Reading an antibody interface with 8-oxo-dGTP diphosphatase

The target is 8-oxo-dGTP diphosphatase from Bacteroidota: MQSAIRVTCAIIFENKQVLCAQRSKNMSHPLLWEFPGGKIEERETESACIIREIKEELNIEINILERLESHYHTYPQKKEIELIPFICGYKSGNFKLKEHKEIRWVPICEIDQLDWAAADIPIMKFILNKYCSLQKISK

The starting binder is an antibody Fv: VH: QVQLVQSGAEVKKPGASVKVSCKGSGYTFTGYFIHWVRQAPGQRLEWIGEIDPGDGETKYNQKFKGRVTLTVDISASTAYMELSSLRSEDTAVYYCARSMFIPIFDIWGQGTLVTVSS VL: DVVMTQSPLSLPVTPGEPASISCRSSQSLVDDYGFNKLNWYLQKPGQSPQLLIYGASNRASGVPDRFSGSGSGTDFTLKISRVEAEDVGVYYCMQYFDTPYTFGQGTKVEIK

Backbone model:
């Protein structure tokens, strides 16, 4: 039996804002929003993977602060994905987009206003529910 | 130039209350928790509690619950700590510090000496 | 409450020599994913505390690489590879695994 494809993602926080990345028109699931990350390579740890992927995709350095529970998602006619989220902080560097169309710092309470890739929706909702102010119940 | 600037030193009698202010500047005030930590003479640092300026939610060290109240004035970018029923053992330097939701205190205020004379 | 115990409590050092400070917690500070909920702060004479290390081993911004943190679970160490005069002060470990967040007694580093 094939195990799930293991994919890391980074939830990068600054000033109660989250860094969100828009997929380019040439990527699968084009123009949808995601938390940046990628597949774990052979003999690569989860932590090494997310640091490498963020450097490759965004040209920045991050600090990993916490690992959240994995979320599982299956796209039609695809293998199951284990999406492995990390809470991260921005450390250094100047953003340079390699593949994404856009990055945006989005207030936590507004992240549900973006059009998210289906695999990312459960994590986005978890972040919204856990870290948005209690006074913003309409979200 | 992110900074936290606290109010000046206070001298109080036992049984009184004190209210210390902590004004944030150079960053988005509602984006960070404000924590309060005290240090009595010759003693270790002691965490008092935290407040989320975005919603006013608080968390207190049970040692101080019932005597401490944390509040914010968002329009003034200022957090407040009020400690009531003061005792001589409450003589300490009181610090504010900020963190994101993980309690890593990256910026601290300069401290406020509160002296409770017997 | 989680009790944090530092040793030594006083550490006289000669400039240019290494220093090592131990911090032990009364319960494990590591989560199921291997993250240790421990920070180190330095309080220089007459100043407020400043962050040195977070998550047991990550240097904060602007902290020289002569400072390093290590350890896991209940045992943690801060090392200064070559002590400089500006490194004098009191070093505190702090746990954030459980509330209330608690600090060690402090280790006073001074030039002998």
């Amino acid at each position: 039996m094939q195990s799930a494809i293991r994919v890391t993602c980074a939830i990068i926080f600054e000033n109660k804002q989250v860094l969100c990345a828009q997929r380019s028109k040439n990527m699968s699931h084009p123009l949808l929003w995601e938390f940046p990350g990628g597949k774990i390579e052979e003999r690569e740890t989860e932590s090494a993977c997310i640091i490498r992927e963020i450097k490759e995709e965004l040209n920045i350095e991050i600090n990993i602060l916490e690992r959240l529970e994995s979320h599982y998602h299956t796209y039609p006619q695809k293998k199951e994905i284990e999406l492995i989220p990390f809470i991260c902080g921005y450390k250094s560097g100047n953003f340079k987009l390699k593949e994404h169309k856009e990055i945006r710092w989005v207030p936590i309470c507004e992240i549900d206003q973006l059009d998210w890739a289906a695999a990312d929706i459960p994590i986005m909702k978890f972040i919204l529910n856990k870290y948005c102010s209690l006074q913003k119940i309409s979200k | 130039q992110v900074q936290l600037v606290q109010s000046g030193a206070e001298v109080k009698k036992p049984g009184a209350s004190v209210k210390v202010s902590c004004k944030g500047s150079g960053y988005t005030f509602t984006g960070y928790f404000i924590h309060w930590v005290r240090q009595a003479p010759g003693q270790r640092l002691e965490w008092i509690g935290e407040i989320d300026p975005g919603d006013g939610e608080t968390k207190y060290n049970q040692k101080f619950k019932g005597r401490v109240t944390l509040t914010v004035d968002i329009s003034a970018s200022t957090a407040y700590m009020e400690l009531s029923s003061l005792r001589s053992e409450d003589t300490a330097v009181y610090y504010c510090a900020r963190s994101m939701f993980i309690p890593i205190f990256d910026i601290w205020g300069q401290g406020t000496l509160v002296t409770v004379s017997s | 409450d989680v009790v944090m115990t530092q040793s030594p409590l006083s550490l006289p050092v000669t400039p240019g020599e290494p220093a090592s400070i131990s911090c032990r917690s009364s319960q494990s500070l590591v989560d199921d994913y291997g993250f240790n909920k421990l920070n180190w702060y330095l309080q220089k004479p007459g100043q407020s505390p400043q962050l040195l290390i977070y998550g047991a081993s990550n240097r904060a911004s602007g902290v020289p690489d002569r400072f390093s943190g290590s350890g896991s679970g209940t045992d943690f160490t801060l090392k200064i590879s070559r002590v400089e005069a500006e490194d004098v002060g009191v070093y505190y470990c702090m746990q954030y695994f459980d509330t209330p967040y608690t600090f060690g007694q402090g280790t006073k580093v001074e030039i002998k």

HC and LC mark the binder's heavy and light chain residues, and unmarked residues are the target's. Numbering runs sequentially along each chain. Every structure and outcome here is a computational prediction, not a measurement.

The site includes the strand residues Phe13, Glu14, Asn63 to Arg67 and Phe86, the loop residues Asn15, Lys16 and Leu68, and the helical residues Tyr131 and Ser133. Each trial modifies the best design so far, called the parent sequence.

Problem: What does arginine in place of LC Tyr33, in CDR-L1, do?

Solution: It ranks worse. The tyrosine rests against Arg67, and the variant cannot be placed reliably. Bringing two positive charges together may be the cost.

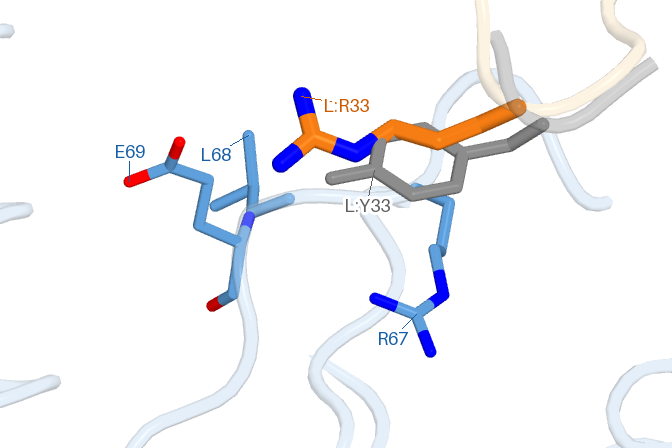
Arginine (orange) in place of LC Tyr33 (gray), overlaid on the parent's pose, with target Arg67, Leu68 and Glu69 in blue. Only one of the repeated predictions is pictured each time, with dashes for its possible hydrogen bonds; the text goes by what most predictions agree on, which may be fewer bonds.

Problem: How does tryptophan in place of HC Ile104, in CDR-H3, fare?

Solution: The change is computed to be unfavorable. Isoleucine only grazes Leu65, and no dependable pose emerges with tryptophan. A marginal contact need not mean there is room for a large ring.

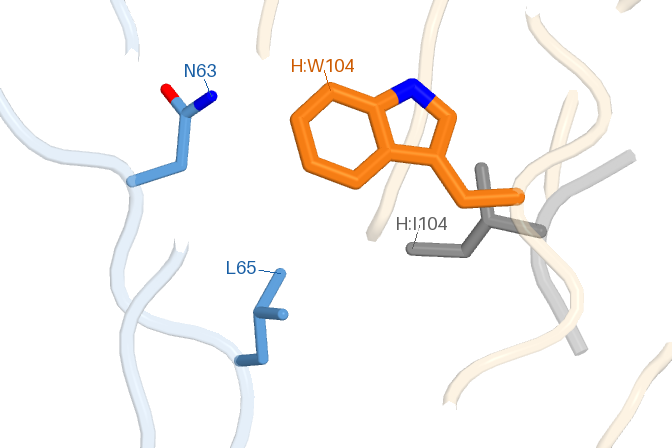
Tryptophan in place of HC Ile104, with Asn63 and Leu65.

Problem: What about histidine in place of HC Thr28, in CDR-H1?

Solution: This ranks worse. Threonine makes only glancing contact with Asn15, and the variant's placement is uncertain, so the contacts do not explain the loss.

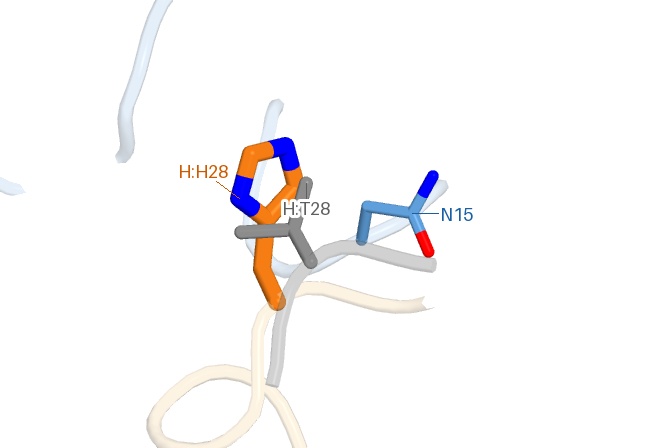
Histidine in place of HC Thr28, with Asn15.

Problem: What follows from histidine in place of HC Tyr32 (CDR-H1) together with arginine in place of HC Asp52 (CDR-H2)?

Solution: The pair ranks worse. In the parent sequence, the tyrosine packs against and hydrogen bonds to Asn15, while the aspartate forms a salt bridge with Lys16. The variant has no trustworthy pose. Reversing a charge beside Lys16 is a plausible cause, though neither change is tested alone.

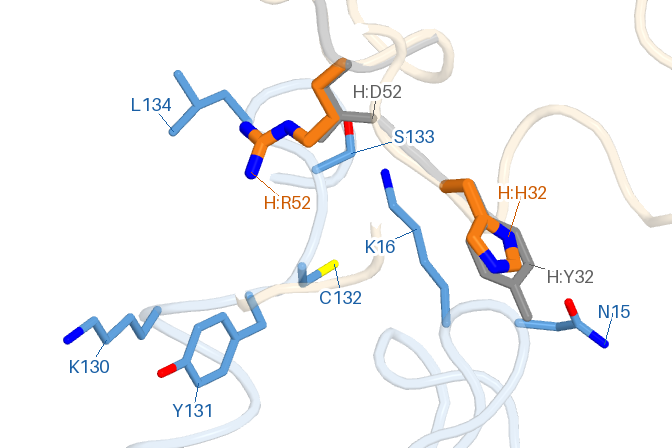
Histidine in place of HC Tyr32 and arginine in place of HC Asp52, overlaid on the parent's pose, with Asn15, Lys16 and Ser133.

Problem: How does glutamine in place of LC Tyr54, a framework residue, compare?

Solution: It ranks better and joins the parent sequence. Tyrosine hydrogen bonds to Asn63 and lies against both Asn63 and Leu65, whereas glutamine only brushes them. Elsewhere, LC Tyr33 gains contact with Leu68. The smaller, flexible side chain may let the light chain settle more comfortably, since the local contacts alone do not explain the gain.

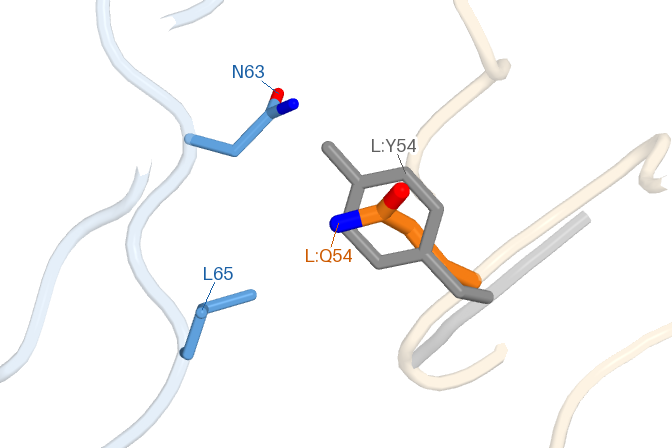
Glutamine in place of LC Tyr54, with Asn63 and Leu65.

Problem: What happens with isoleucine in place of LC Phe35, in CDR-L1?

Solution: The design ranks far worse. Phenylalanine lies across Ile64, Leu65, Glu66, Arg67 and Phe86, and without it the pose is unresolved. Isoleucine is also hydrophobic, but its branched shape probably cannot cover these strands as a flat ring does.

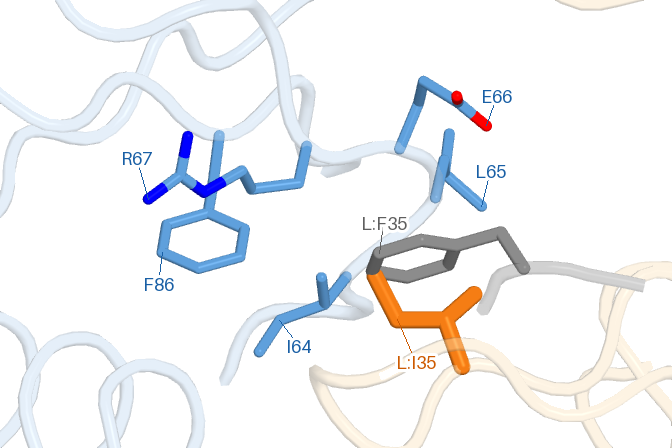
Isoleucine in place of LC Phe35, with Ile64 to Arg67 and Phe86.

Problem: How do methionine in place of LC Lys37 (CDR-L1) and tyrosine in place of LC Asn58 (CDR-L2) fare together?

Solution: They are computed to be strongly unfavorable. The lysine forms a salt bridge with Glu66, and the asparagine skims Asn63 and Ile64. With no reliable model of the variant, the lost charge pair and the added bulk both remain possible causes.

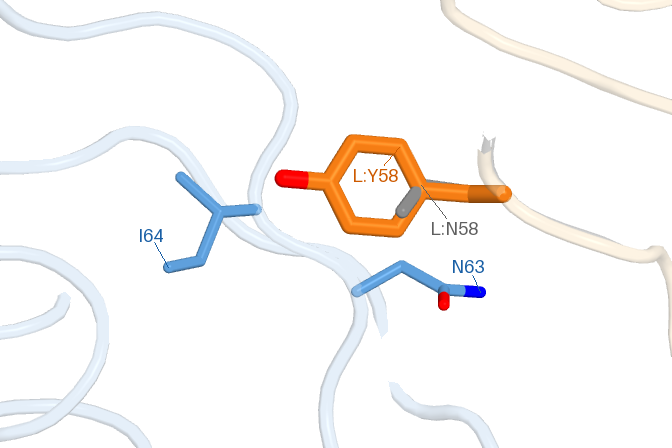
Tyrosine in place of LC Asn58, overlaid on the parent's pose, with Asn63 and Ile64.

Problem: What is the effect of arginine in place of HC Met100, in CDR-H3?

Solution: It ranks far worse. Methionine, which starts out against Phe13 and Glu14, lies against Lys16 in the current parent sequence. Arginine would probably repel that lysine, although the variant's pose is too uncertain to show it.

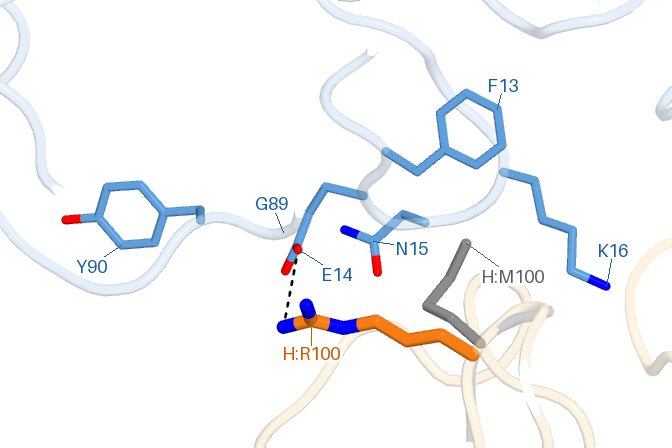
Arginine in place of HC Met100, with Phe13 to Lys16.

Problem: What about tryptophan in place of LC Tyr33, in CDR-L1?

Solution: This change is computed to be strongly unfavorable. Tyrosine sits against Arg67 and Leu68, and tryptophan yields no convincing complex. Since arginine also loses here, the position may depend on tyrosine's particular size and shape.

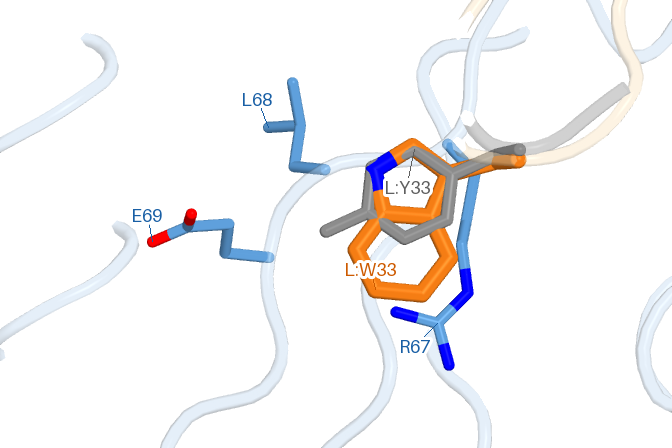
Tryptophan in place of LC Tyr33, with Arg67, Leu68 and Glu69.

Problem: In CDR-H1, what comes of tryptophan in place of HC Gly31 plus threonine in place of HC Tyr32?

Solution: Together they rank far worse. The glycine lightly touches Asn15 and Lys16, while the tyrosine now hydrogen bonds to Glu14 and rests on Asn15. The variant cannot be positioned with confidence. Tryptophan may crowd the target loop, threonine may be too short to reach it, or both.

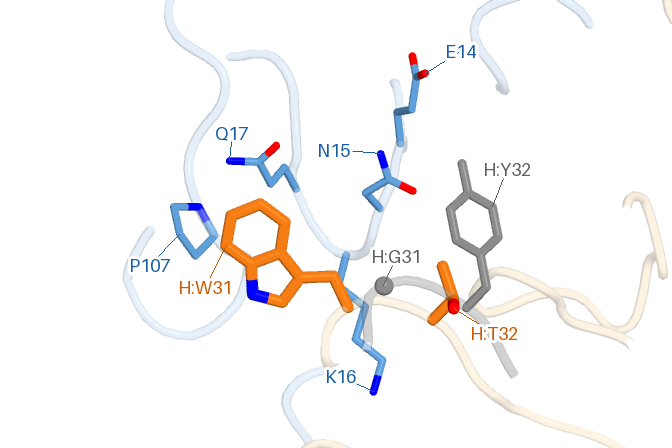
Tryptophan in place of HC Gly31 and threonine in place of HC Tyr32, with Glu14, Asn15 and Lys16.

Problem: What follows from glutamate in place of HC Gly54 (CDR-H2) with serine in place of LC Asp32 (CDR-L1)?

Solution: The pair ranks far better, and both changes enter the parent sequence. Where glycine scarcely reaches Lys16, glutamate forms a salt bridge with it and hydrogen bonds to Ser133. HC Asp55 gains packing against Ser133, while HC Thr30 loses its backbone hydrogen bond to Lys16. Neither residue at LC position 32 keeps steady contact with the target. The new polar contacts offer a plausible explanation, but this trial cannot divide the credit.

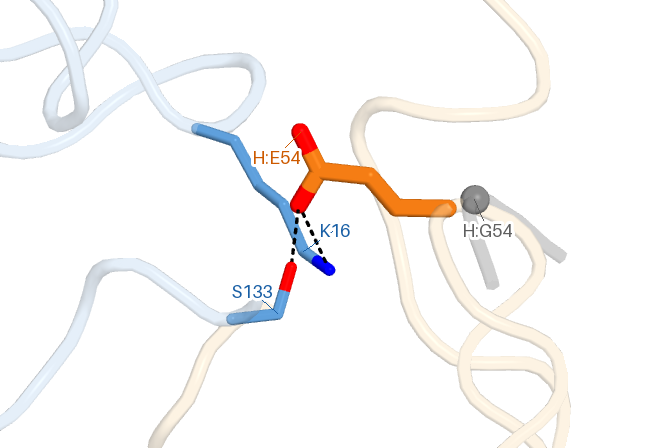
Glutamate in place of HC Gly54, with Lys16 and Ser133.

Problem: How does aspartate in place of HC Met100, in CDR-H3, compare?

Solution: It ranks worse. Methionine now packs against Asn15 and Lys16, whereas aspartate only skims Phe13 to Lys16. HC Thr30 regains its bond to Lys16, and HC Glu54 gains a salt bridge with Lys136. However, HC Glu54 loses its bond to Ser133, HC Asp55 its packing there, and HC Ile102 its packing against Leu65. These losses appear to outweigh the gains.

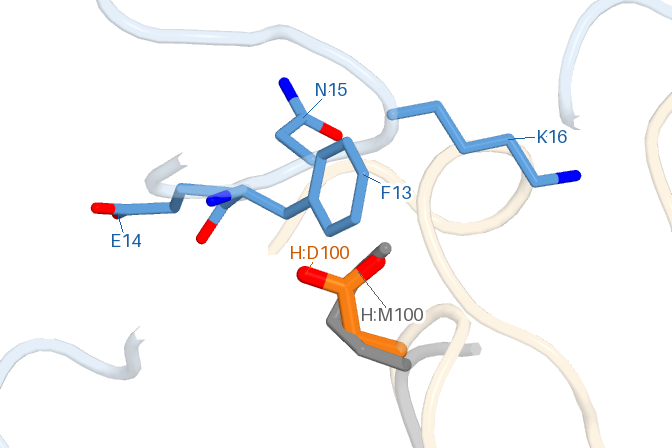
Aspartate in place of HC Met100, with Phe13 to Lys16.

Problem: What does aspartate in place of HC Glu54, in CDR-H2, do?

Solution: The swap is computed to be unfavorable. Aspartate keeps the hydrogen bond to Ser133 but loses the salt bridge with Lys16. It carries the same charge on a side chain one methylene shorter, which suggests that reach matters.

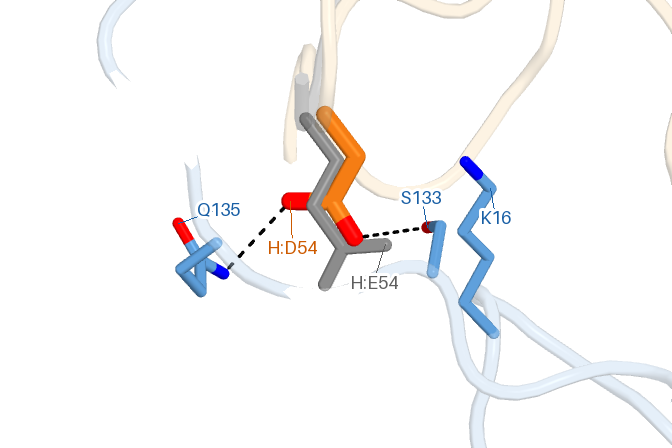
Aspartate in place of HC Glu54, with Lys16, Ser133 and Gln135.

Problem: What about arginine in place of HC Tyr32 (CDR-H1) alongside aspartate in place of LC Tyr33 (CDR-L1)?

Solution: This variant ranks far worse. It removes the ring that meets Glu14 and Asn15 and the one that meets Arg67 and Leu68, leaving no credible pose. The new charges look complementary to Glu14 and Arg67, yet at least one seems a poor substitute for tyrosine.

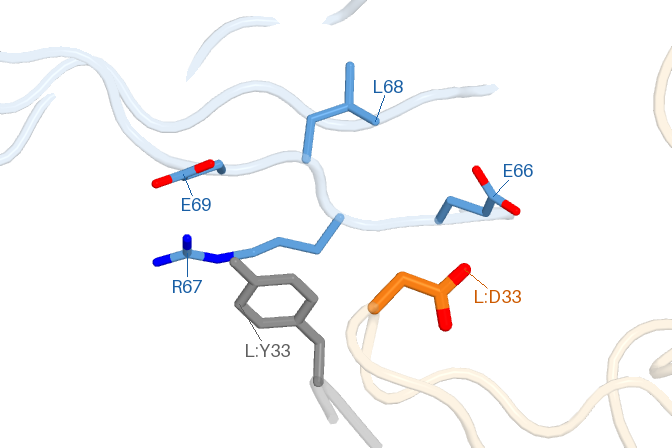
Aspartate in place of LC Tyr33, overlaid on the parent's pose, with Glu66 to Glu69.

Problem: In CDR-H2, how do tyrosine in place of HC Glu54 and aspartate in place of HC Glu57 fare?

Solution: They rank worse. Tyrosine leans on Leu134, giving up the bonds to Lys16 and Ser133. HC Glu57 has no stable contact in the parent sequence, and its replacement just grazes Lys136. HC Thr30 and HC Asp55 gain hydrogen bonds to Lys16 and Ser133, respectively. The lost salt bridge is a likely cause, though it is not isolated here.

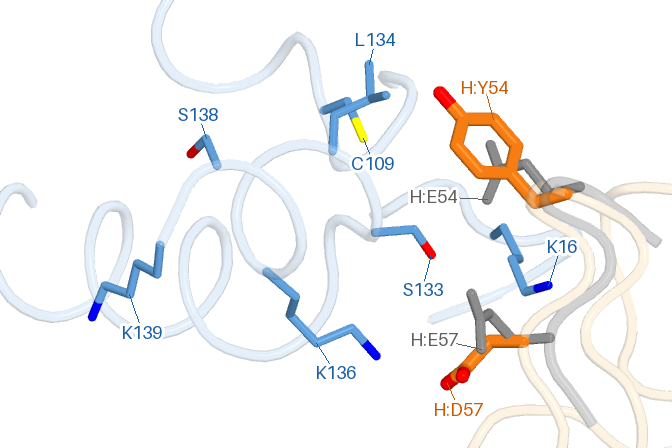
Tyrosine in place of HC Glu54 and aspartate in place of HC Glu57, with Lys16, Ser133, Leu134 and Lys136.

Problem: What happens with glutamate in place of HC Met100 (CDR-H3) and tyrosine in place of LC Gln54 (framework)?

Solution: The combination is computed to be unfavorable. Glutamate trades methionine's packing against Asn15 and Lys16 for faint contact with Phe13 to Asn15. Where glutamine now rests on Asn63, tyrosine recovers its original contacts with Asn63 and Leu65. HC Thr30 regains its bond to Lys16, and HC Glu54 loses its bond to Ser133. Earlier trials suggest that either change could contribute.

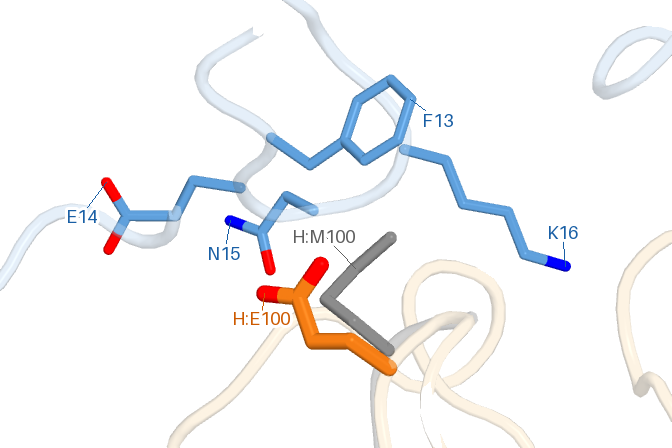
Glutamate in place of HC Met100, with Phe13 to Lys16.

The best design overall is: VH: QVQLVQSGAEVKKPGASVKVSCKGSGYTFTGYFIHWVRQAPGQRLEWIGEIDPEDGETKYNQKFKGRVTLTVDISASTAYMELSSLRSEDTAVYYCARSMFIPIFDIWGQGTLVTVSS VL: DVVMTQSPLSLPVTPGEPASISCRSSQSLVDSYGFNKLNWYLQKPGQSPQLLIQGASNRASGVPDRFSGSGSGTDFTLKISRVEAEDVGVYYCMQYFDTPYTFGQGTKVEIK

It carries glutamate in place of HC Gly54, serine in place of LC Asp32 and glutamine in place of LC Tyr54. It ranks far better than the start, and its interface is predicted with moderate confidence.

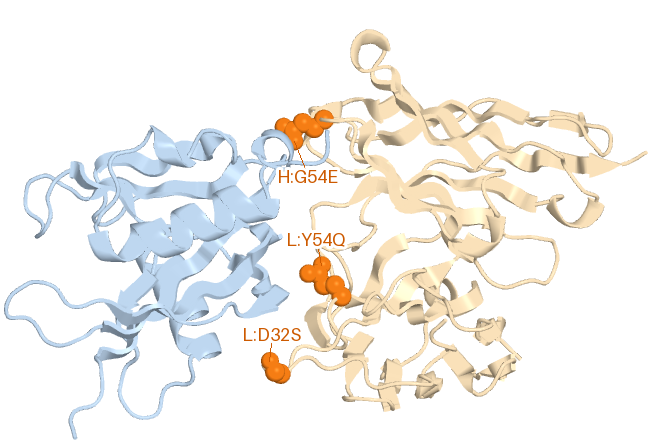
The whole final complex, with the target pale blue, the binder pale orange and the changed side chains as orange spheres.

Around Lys16, the predictions favor acidic side chains from CDR-H2: HC Asp52, and a glutamate at HC position 54 long enough to reach both Lys16 and Ser133. At HC position 100 they prefer uncharged methionine to the charged residues tried. HC Tyr32 meets Glu14 and Asn15, although it is never changed alone. HC Phe101 against Phe13, Ile108 and Tyr131, and HC Ile102 against Leu65, supply hydrophobic packing that remains untested.

On the light chain, the predictions favor the flat ring of LC Phe35 across the strands, LC Tyr33 against Arg67 and Leu68, and glutamine over tyrosine at LC position 54. The best design also keeps LC Lys37 paired with Glu66. The results argue against positive charge near Lys16, bulky rings at marginal contacts, and exchanging well-packed side chains for charges that merely look complementary.